Scientist: An arginine on one of the target's helices meets a glutamate and a tyrosine from our antibody Fv. The target is an antitoxin Xre-like helix-turn-helix domain-containing protein from Gammaproteobacteria, possibly just one domain.

Target sequence: MTARTREQPDPAMVLSKAVLNAARQLTLRQDELGRVLGVHRSAITRLKKNLDLQPDSKQGELALLLIRAARALFALTGGDEDWIRHFMRSPNHLTDV

Starting Fv: VH: EVQLVESGGGLIQPGGSLRLSCAASGLTISDKYMHWVRQAPGKGLEWVSVLSLDGNTYYADSVKGRFTISRNNSKNTLYLQMNSLRAEDTAIYYCARLYGFGFDSWGQGTLVTVSS VL: DIQMTQSPSSVSASVGDRVTITCRASQGVDFELAWYQQKPGKAPQLLIYAAEYLQSGVPPRFSGSGSGTDFTLTITSLQPEDFASYYCQQSYDKTPLTFGGGTKVEIK

Here is the predicted structure of the unmutated complex.
């Protein structure tokens, strides 16, 4: 049985896919992504299934900031996954957000 | 369905004040990014102000210090208080909701004319 | 501030024509680019969000492409209702959000 995707995505689906891709590029675990978005890891499981992260929510704001950080880091490192992983795990990478 | 209805525009002399209102239905403005965007006659679109989710307000440099965005949650209404009006403030003023990556809801606009 | 430069400022075209409008940002805006259609006397309407995705209800003859600094709106077969002004807008820097200067598509 083949699951059908939506023919016309909406902004929530676009944002959800973008933040999940950003988390994958930054090598974040589900619990880590949950902490960035201010939600429990189980909410990340539901996000992966439903693709319904609302842009006009606090979680949506945080998601957009994470997406921007991932794109900036990817540009700075030329997409070097080992360097990205090292930077993400560095003690000097401390954000209060 | 989302509906935004602006009112309060009119003819005013330079230095005067007006308050614009945007009555919303189909959405709750207190948890949305609500904006004012204006368009001078025959010109393009210009962002004016935003009321962010945390209640902070931000303004275009051209209106900073003269305009104040606010809301009344019980009336589900957004406001733009416009003081020290100038001829260059003449425009149609739209309220609009930013949803992720674009303004997906707009009012029909209210005209403000600042003329002697 | 991020400046958005649209070209052309106007284009004369016939029904059935392919029309291409470009938008260039003065600095990278990733995919955070929207396109709007505005008919005389009406509010703008969202056509394209996040550079390439059609807003609900927008006909498939409209398409958007690009990322970073260079973006394109294409109408593949111009219809009578498509004669309007078109604006791009970046949301990468939200204060201020900035629009292109507009492109008027006129009947030839």
């Amino acid at each position: 049985m083949t699951a059908r995707t939506r023919e016309q995505p909406d902004p929530a689906m676009v944002l959800s896919k973008a933040v999940l891709n950003a988390a994958r590029q930054l090598t974040l675990r589900q619990d880590e992504l949950g902490r960035v978005l201010g939600v429990h890891r189980s909410a990340i499981t539901r996000l992966k299934k439903n693709l319904d992260l609302q842009p006009d929510s606090k979680q949506g704001e945080l998601a957009l900031l994470l997406i921007r950080a991932a794109r900036a880091l990817f540009a700075l490192t030329g997409g070097d996954e080992d360097w990205i992983r090292h930077f993400m795990r560095s003690p000097n990478h401390l954000t209060d957000v | 369905e989302v509906q935004l209805v602006e009112s309060g525009g009119g003819l005013i002399q330079p230095g005067g004040s007006l308050r614009l209102s945007c009555a919303a239905s189909g959405l709750t403005i207190s948890d949305k990014y609500m904006h004012w965007v204006r368009q001078a006659p025959g010109k393009g679109l210009e962002w004016v102000s935003v009321l962010s989710l945390d209640g902070n307000t931000y303004y275009a440099d051209s209106v900073k210090g003269r305009f104040t965005i606010s809301r009344n949650n019980s009336k589900n209404t957004l406001y733009l208080q416009m003081n020290s009006l100038r001829a260059e403030d003449t425009a149609i003023y739209y309220c609009a909701r930013l949803y992720g990556f674009g303004f997906d809801s707009w009012g029909q606009g209210t005209l403000v004319t600042v003329s002697s | 501030d991020i400046q958005m430069t649209q070209s052309p400022s106007s284009v004369s075209a016939s029904v059935g024509d392919r029309v291409t409008i470009t938008c260039r940002a003065s600095q990278g805006v990733d995919f955070e680019l929207a396109w709007y259609q505005q008919k005389p006397g009406k509010a703008p309407q969202l056509l394209i969000y996040a550079a390439e995705y059609l807003q609900s209800g927008v006909p498939p003859r409209f398409s958007g492409s690009g990322s970073g600094t260079d973006f394109t709106l294409t109408i593949t077969s111009l219809q009578p209702e498509d004669f309007a002004s078109y604006y791009c807008q970046q949301s990468y820097d939200k204060t201020p959000l900035t629009f292109g200067g507009g492109t008027k598509v006129e009947i030839k």

Colleague: That arginine is R68. Numbering is sequential along each chain; residues marked VH or VL are the antibody's, and the rest are the target's. All structures and effects come from modelling the interface, not from measurement. Each variant is compared with the parent, the best design so far.

Scientist: What does VH Y99->N + VL S91->T do?

Colleague: Predicted affinity falls sharply. VH Y99, in CDR-H3, lies against P11, P55 and D56 and hydrogen-bonds to Q54, while VL S91 only grazes R68. The variant has no reliable pose. Losing the ring is a plausible cause, though the substitutions aren't separated.

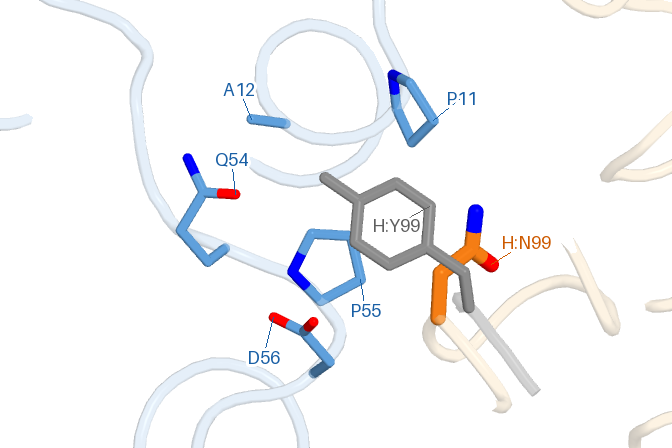
VH Y99->N near target P11, Q54, P55 and D56, with the old side chain gray, the new one orange and target residues blue. Only one of the repeated predictions is pictured each time, with dashes for its possible hydrogen bonds; the text counts only contacts that most of the models share.

Scientist: And VH L53->I + VL S56->P?

Colleague: That is predicted to be harmful. VH L53 rests on S57, and VL S56 brushes Q8. Isoleucine branches closer to the backbone and proline restricts it, but without a trustworthy pose, neither can be singled out.

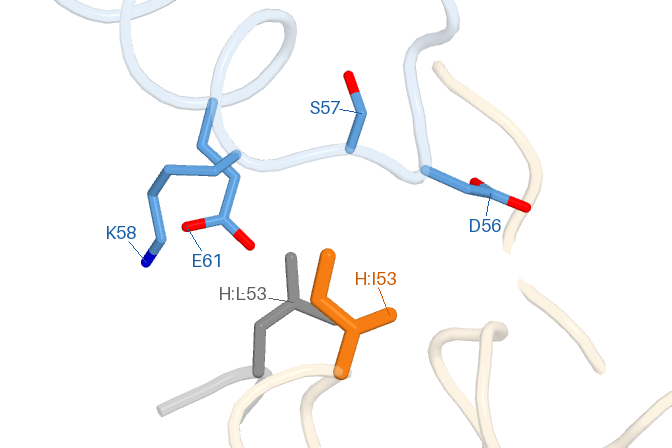
VH L53->I near target D56, S57, K58 and E61.

Scientist: What about VL Y53->L alone?

Colleague: A large predicted loss. This CDR-L2 tyrosine covers P9 and V14, and with leucine the complex is uncertain. Being hydrophobic seems insufficient; a flat ring may suit the proline better.

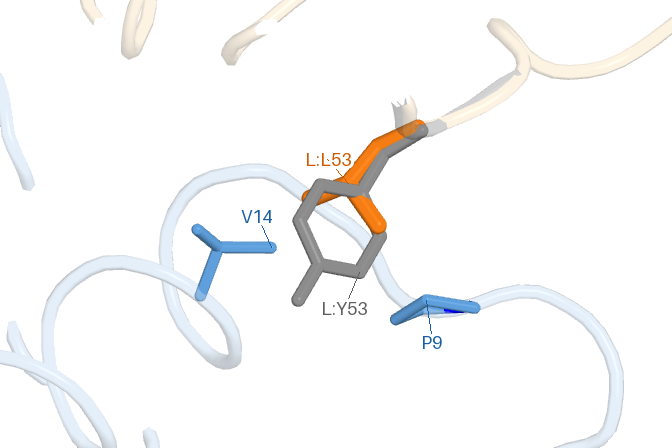
VL Y53->L, laid onto the parent's pose beside target P9 and V14.

Scientist: Suppose we combine VH L53->S + VH Y99->N.

Colleague: Predicted affinity is much lower. Small polar groups replace the leucine on S57 and the ring on P11, P55 and D56, and no convincing pose emerges. Both variants with VH N99 fare badly, though each carries another substitution.

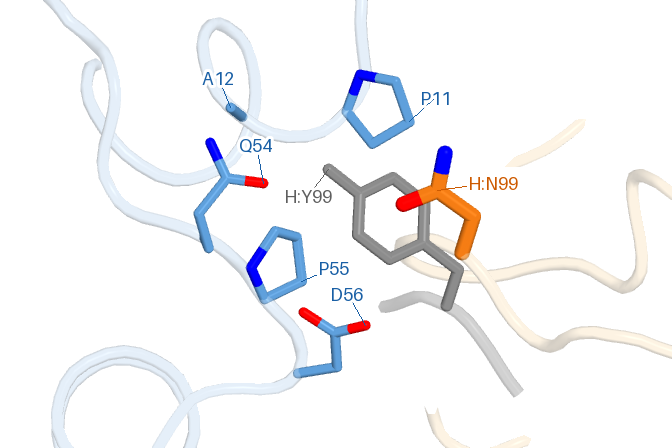
VH Y99->N near target P11, Q54, P55 and D56.

Scientist: How does VL Y53->V + VL Y92->P fare?

Colleague: It is predicted to be very harmful, and its placement is unclear. Valine offers P9 and V14 less surface. VL Y92, in CDR-L3, holds R68 through packing and a backbone hydrogen bond, and proline could disturb both. Either substitution might suffice.

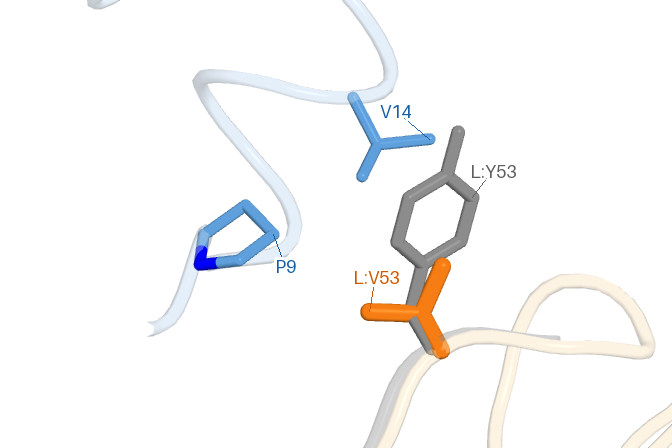
VL Y53->V, laid onto the parent's pose beside target P9 and V14.

Scientist: And VH Y99->E + VL S91->Y?

Colleague: Predicted affinity drops steeply. Glutamate would put a negative charge near D56, where the ring sat, and tyrosine might crowd the space by R68. Those are inferences, since the pose is unresolved.

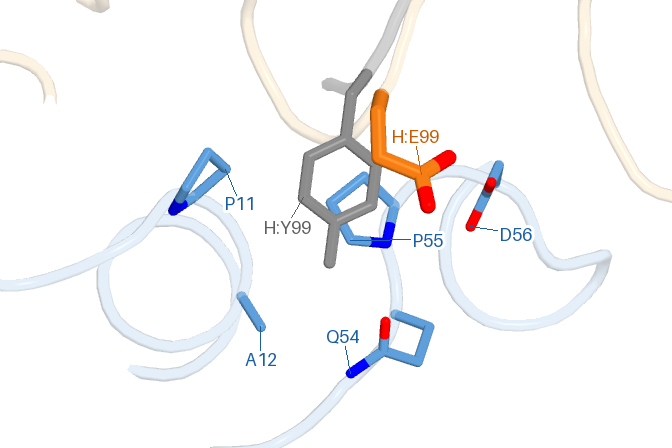
VH Y99->E, laid onto the parent's pose near target P11, Q54, P55 and D56.

Scientist: What happens with VL E32->D + VL S56->G?

Colleague: There is a large predicted loss, with no dependable pose. VL E32, in CDR-L1, lies against L64 and forms a salt bridge with R68. Aspartate keeps the charge but may be too short for both jobs. Glycine, at the light contact with Q8, could contribute too.

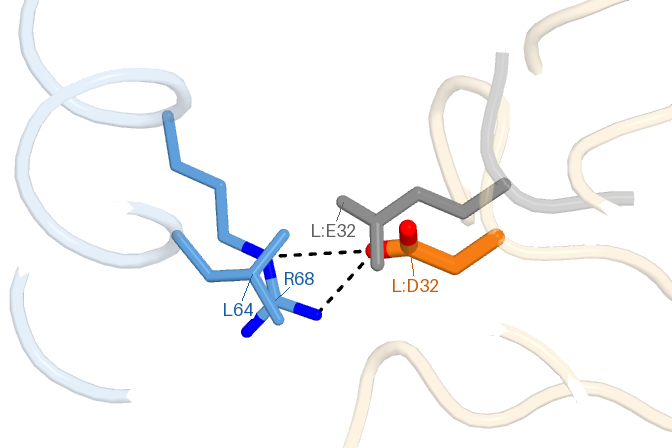
VL E32->D beside target L64 and R68.

Scientist: What about VH Y99->F by itself?

Colleague: Predicted affinity is far lower. Only the hydroxyl goes, yet the model can no longer place the antibody with confidence. That suggests the hydrogen bond to Q54 matters, beyond the ring's packing on the prolines.

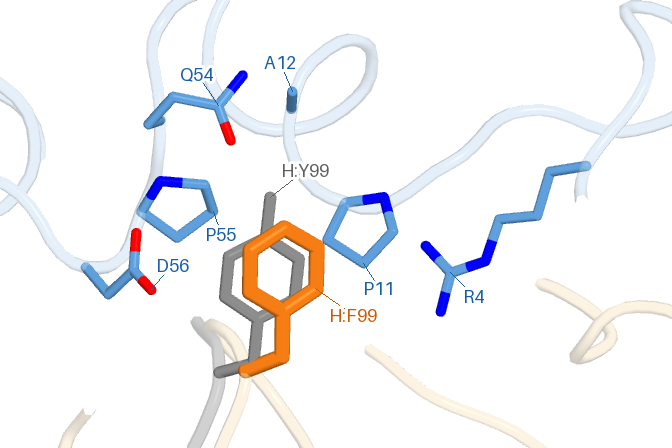
VH Y99->F near target P11, Q54, P55 and D56.

Scientist: And VL D30->F?

Colleague: It is predicted to be helpful, and becomes the parent. The CDR-L1 aspartate touches R71, whereas phenylalanine lies against both R68 and R71. Arginine's long chain and flat guanidinium can accommodate a ring, which may explain the gain. VL F31 also picks up L64, although VL Y49 loses its hydrogen bond to the D10 backbone.

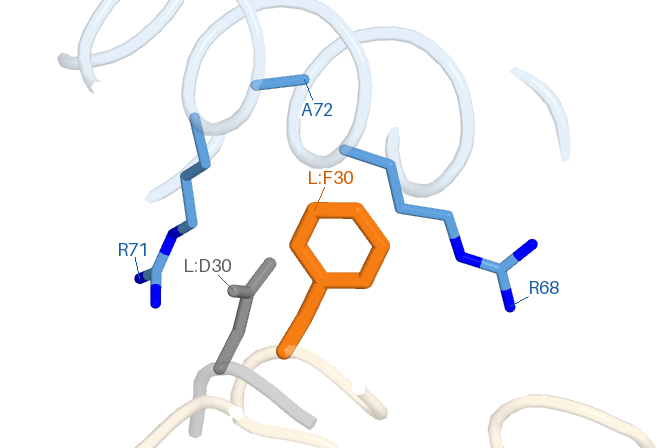
VL D30->F beside target R68, R71 and A72.

Scientist: What does VL Y92->E do?

Colleague: Predicted affinity falls a long way, leaving no credible pose. Although glutamate complements R68 in charge, it removes the ring lying against that arginine. Aromatic packing appears to matter more here.

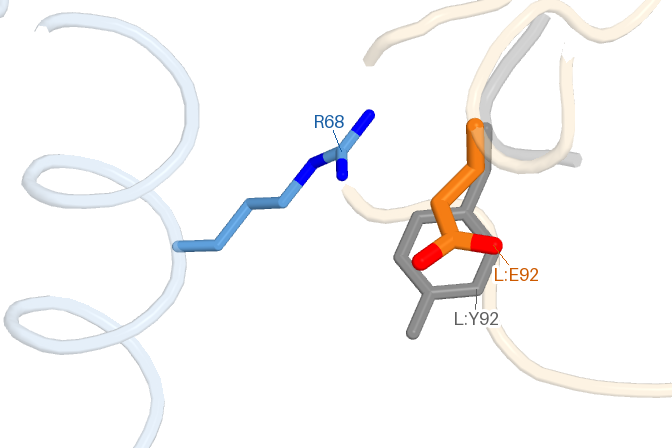
VL Y92->E beside target R68.

Scientist: How about VH Y33->W + VL Y49->F?

Colleague: A predicted gain, and both are carried forward. In CDR-H1, VH Y33 touches D56 and hydrogen-bonds to E61, while tryptophan just skims D56. At framework position VL 49, phenylalanine gives up the hydrogen bond to the P9 backbone, keeps P11 and V14, and adds D10. The contacts don't readily explain the gain or show which substitution supplies it.

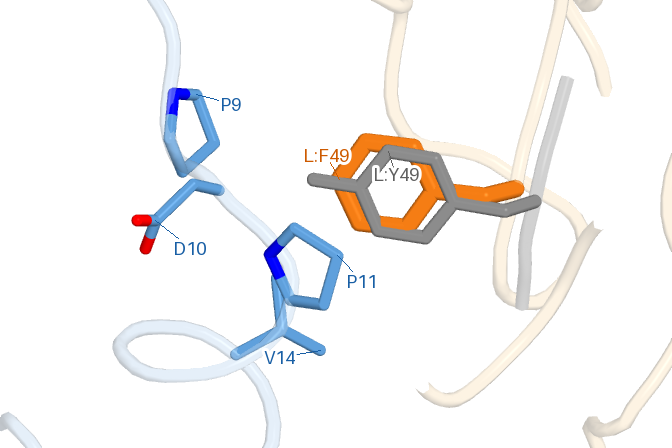
VL Y49->F beside target P9, D10, P11 and V14.

Scientist: And VH S52->D?

Colleague: It is predicted to be harmless but no improvement, so the parent stays. Neither residue makes lasting contact with the target from this CDR-H2 position.

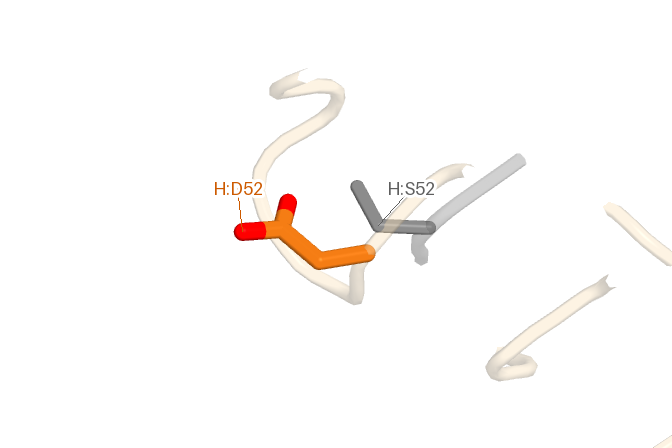
VH S52->D, with no target residue close enough to draw.

Scientist: What comes of VH D31->N + VH L98->F?

Colleague: Predicted affinity rises, making this the new parent. VH 31 only brushes D56 before and after, and VH 98 has no persistent target contact. Removing a negative charge near D56 could help, as could phenylalanine supporting CDR-H3, but the contacts establish neither.

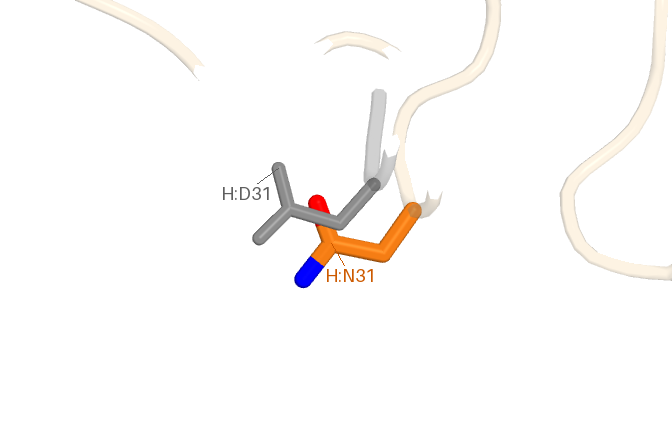
VH D31->N, with no target residue close enough to draw.

Scientist: What if we revert with VL F30->D + VL F49->Y?

Colleague: Predicted affinity is lower. Aspartate forms a salt bridge with R71, and tyrosine regains its hydrogen bond to the P9 backbone. However, VL 30 loses R68 and VL F31 loses L64. The polar bonds apparently don't repay that packing, consistent with VL D30->F alone.

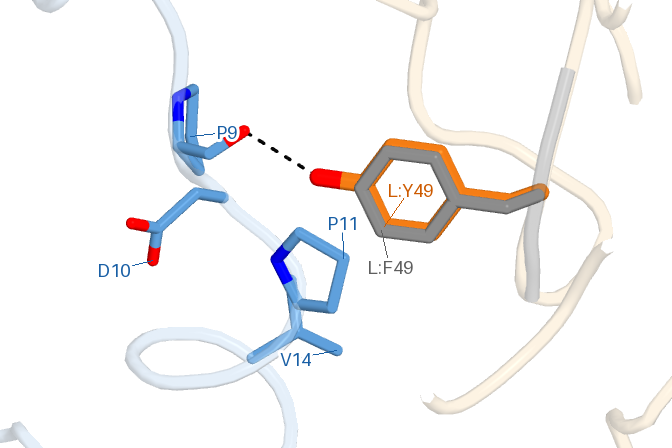
VL F49->Y beside target P9, D10, P11 and V14.

Scientist: And VL P96->S?

Colleague: Predicted affinity is essentially unchanged, and the parent stays. This CDR-L3 position doesn't steadily engage the target with either side chain.

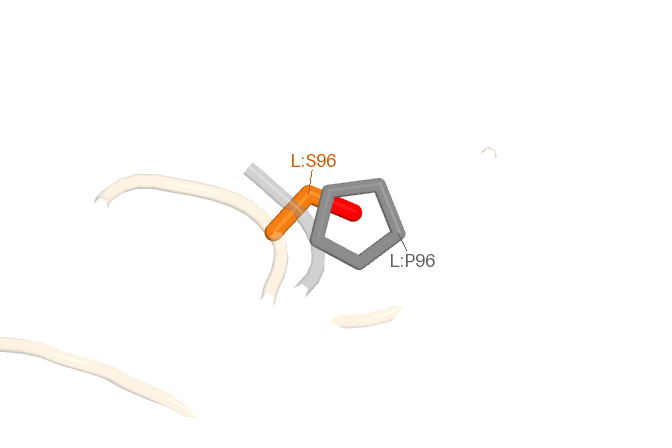
VL P96->S, with no target residue close enough to draw.

Scientist: What about VH F101->I?

Colleague: That brings a large predicted loss. The CDR-H3 phenylalanine reaches P11 and L15, whereas isoleucine keeps no stable contact. This hydrophobic patch seems to need the ring's reach.

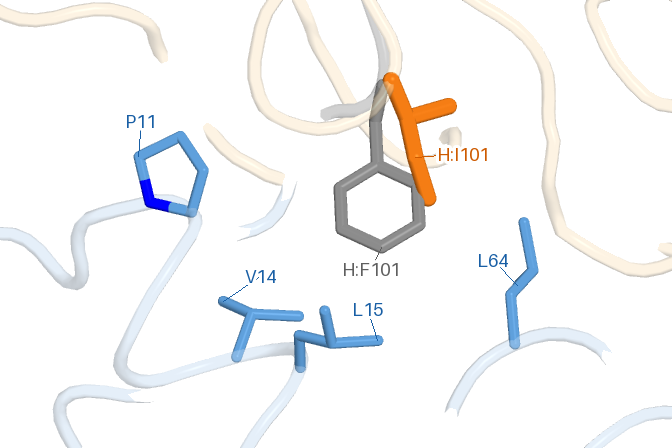
VH F101->I near target P11, V14, L15 and L64.

Scientist: And VH F101->L + VL F49->W?

Colleague: The pair is predicted to be strongly harmful. Leucine touches L64 instead of P11 and L15, and tryptophan trades D10 for P9 while keeping P11 and V14. VH W33 and VH L53 settle against E61, the latter also against S57, without compensating. Leaving P11 and L15 echoes the isoleucine variant, but tryptophan may share the blame.

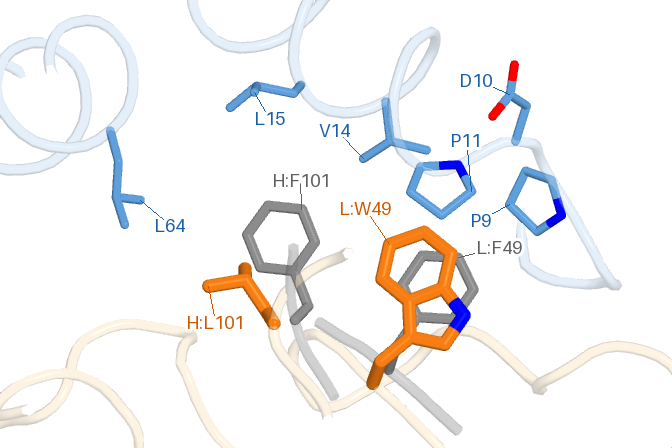
VH F101->L + VL F49->W near target P9, D10, P11, V14, L15 and L64.

Scientist: How does VH W33->S + VL F49->Y do?

Colleague: Predicted affinity falls. Serine loses tryptophan's faint contacts with D56 and E61. Tyrosine keeps P11 and V14 but not D10, and VL Y53 slips off P9. Reduced packing may be responsible, though neither substitution is isolated.

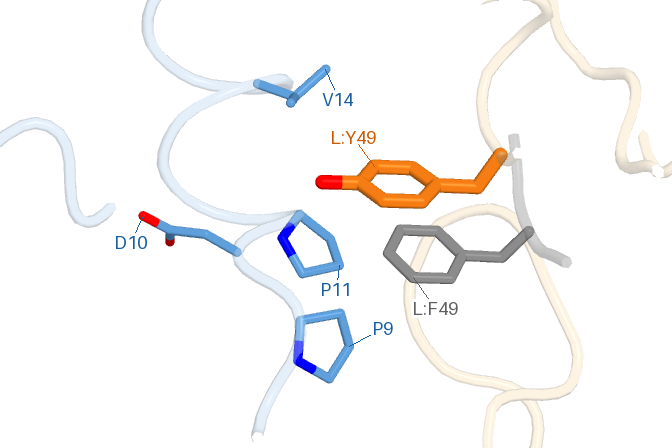
VL F49->Y beside target P9, D10, P11 and V14.

Scientist: Which design is best overall?

Colleague: The one carrying VH D31->N + VH Y33->W + VH L98->F + VL D30->F + VL Y49->F. Its predicted affinity is far above the start's, and its interface is confidently modelled.

Final Fv: VH: EVQLVESGGGLIQPGGSLRLSCAASGLTISNKWMHWVRQAPGKGLEWVSVLSLDGNTYYADSVKGRFTISRNNSKNTLYLQMNSLRAEDTAIYYCARFYGFGFDSWGQGTLVTVSS VL: DIQMTQSPSSVSASVGDRVTITCRASQGVFFELAWYQQKPGKAPQLLIFAAEYLQSGVPPRFSGSGSGTDFTLTITSLQPEDFASYYCQQSYDKTPLTFGGGTKVEIK

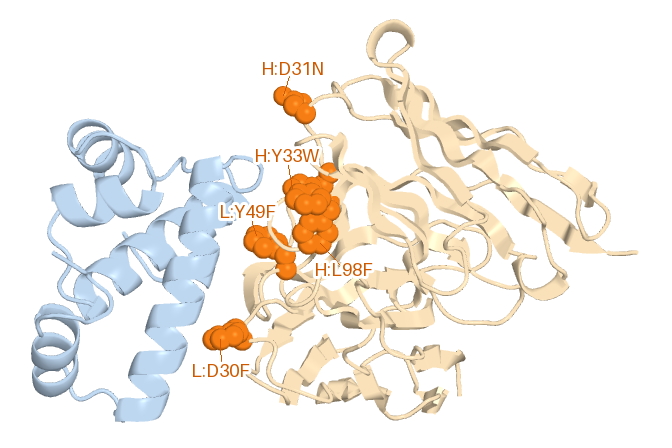
The whole final complex, with the target pale blue, the binder pale orange and side chains that differ from the start as orange spheres.

Scientist: So what does this target want from a binder?

Colleague: The predictions favor aromatic packing with a few well-placed polar bonds. Around R68 and R71, they favor rings at VL F30 and VL Y92, with VL F31 covering L64, I67 and R71, and VL E32 supplying the salt bridge to R68. The stretch from P9 to L15 suits the rings of VL F49, VL Y53 and VH F101, though VL F49 is never assessed alone. VH 99 calls for tyrosine, with its ring against P11, P55 and D56 and its hydroxyl available to Q54.

They disfavor aliphatic replacements at VL 53 and VH 101, losing the VH 99 hydroxyl and, less certainly, shortening VL E32. Above all, avoid trading the rings at VL 30 and VL 92 for acids simply because arginines are nearby.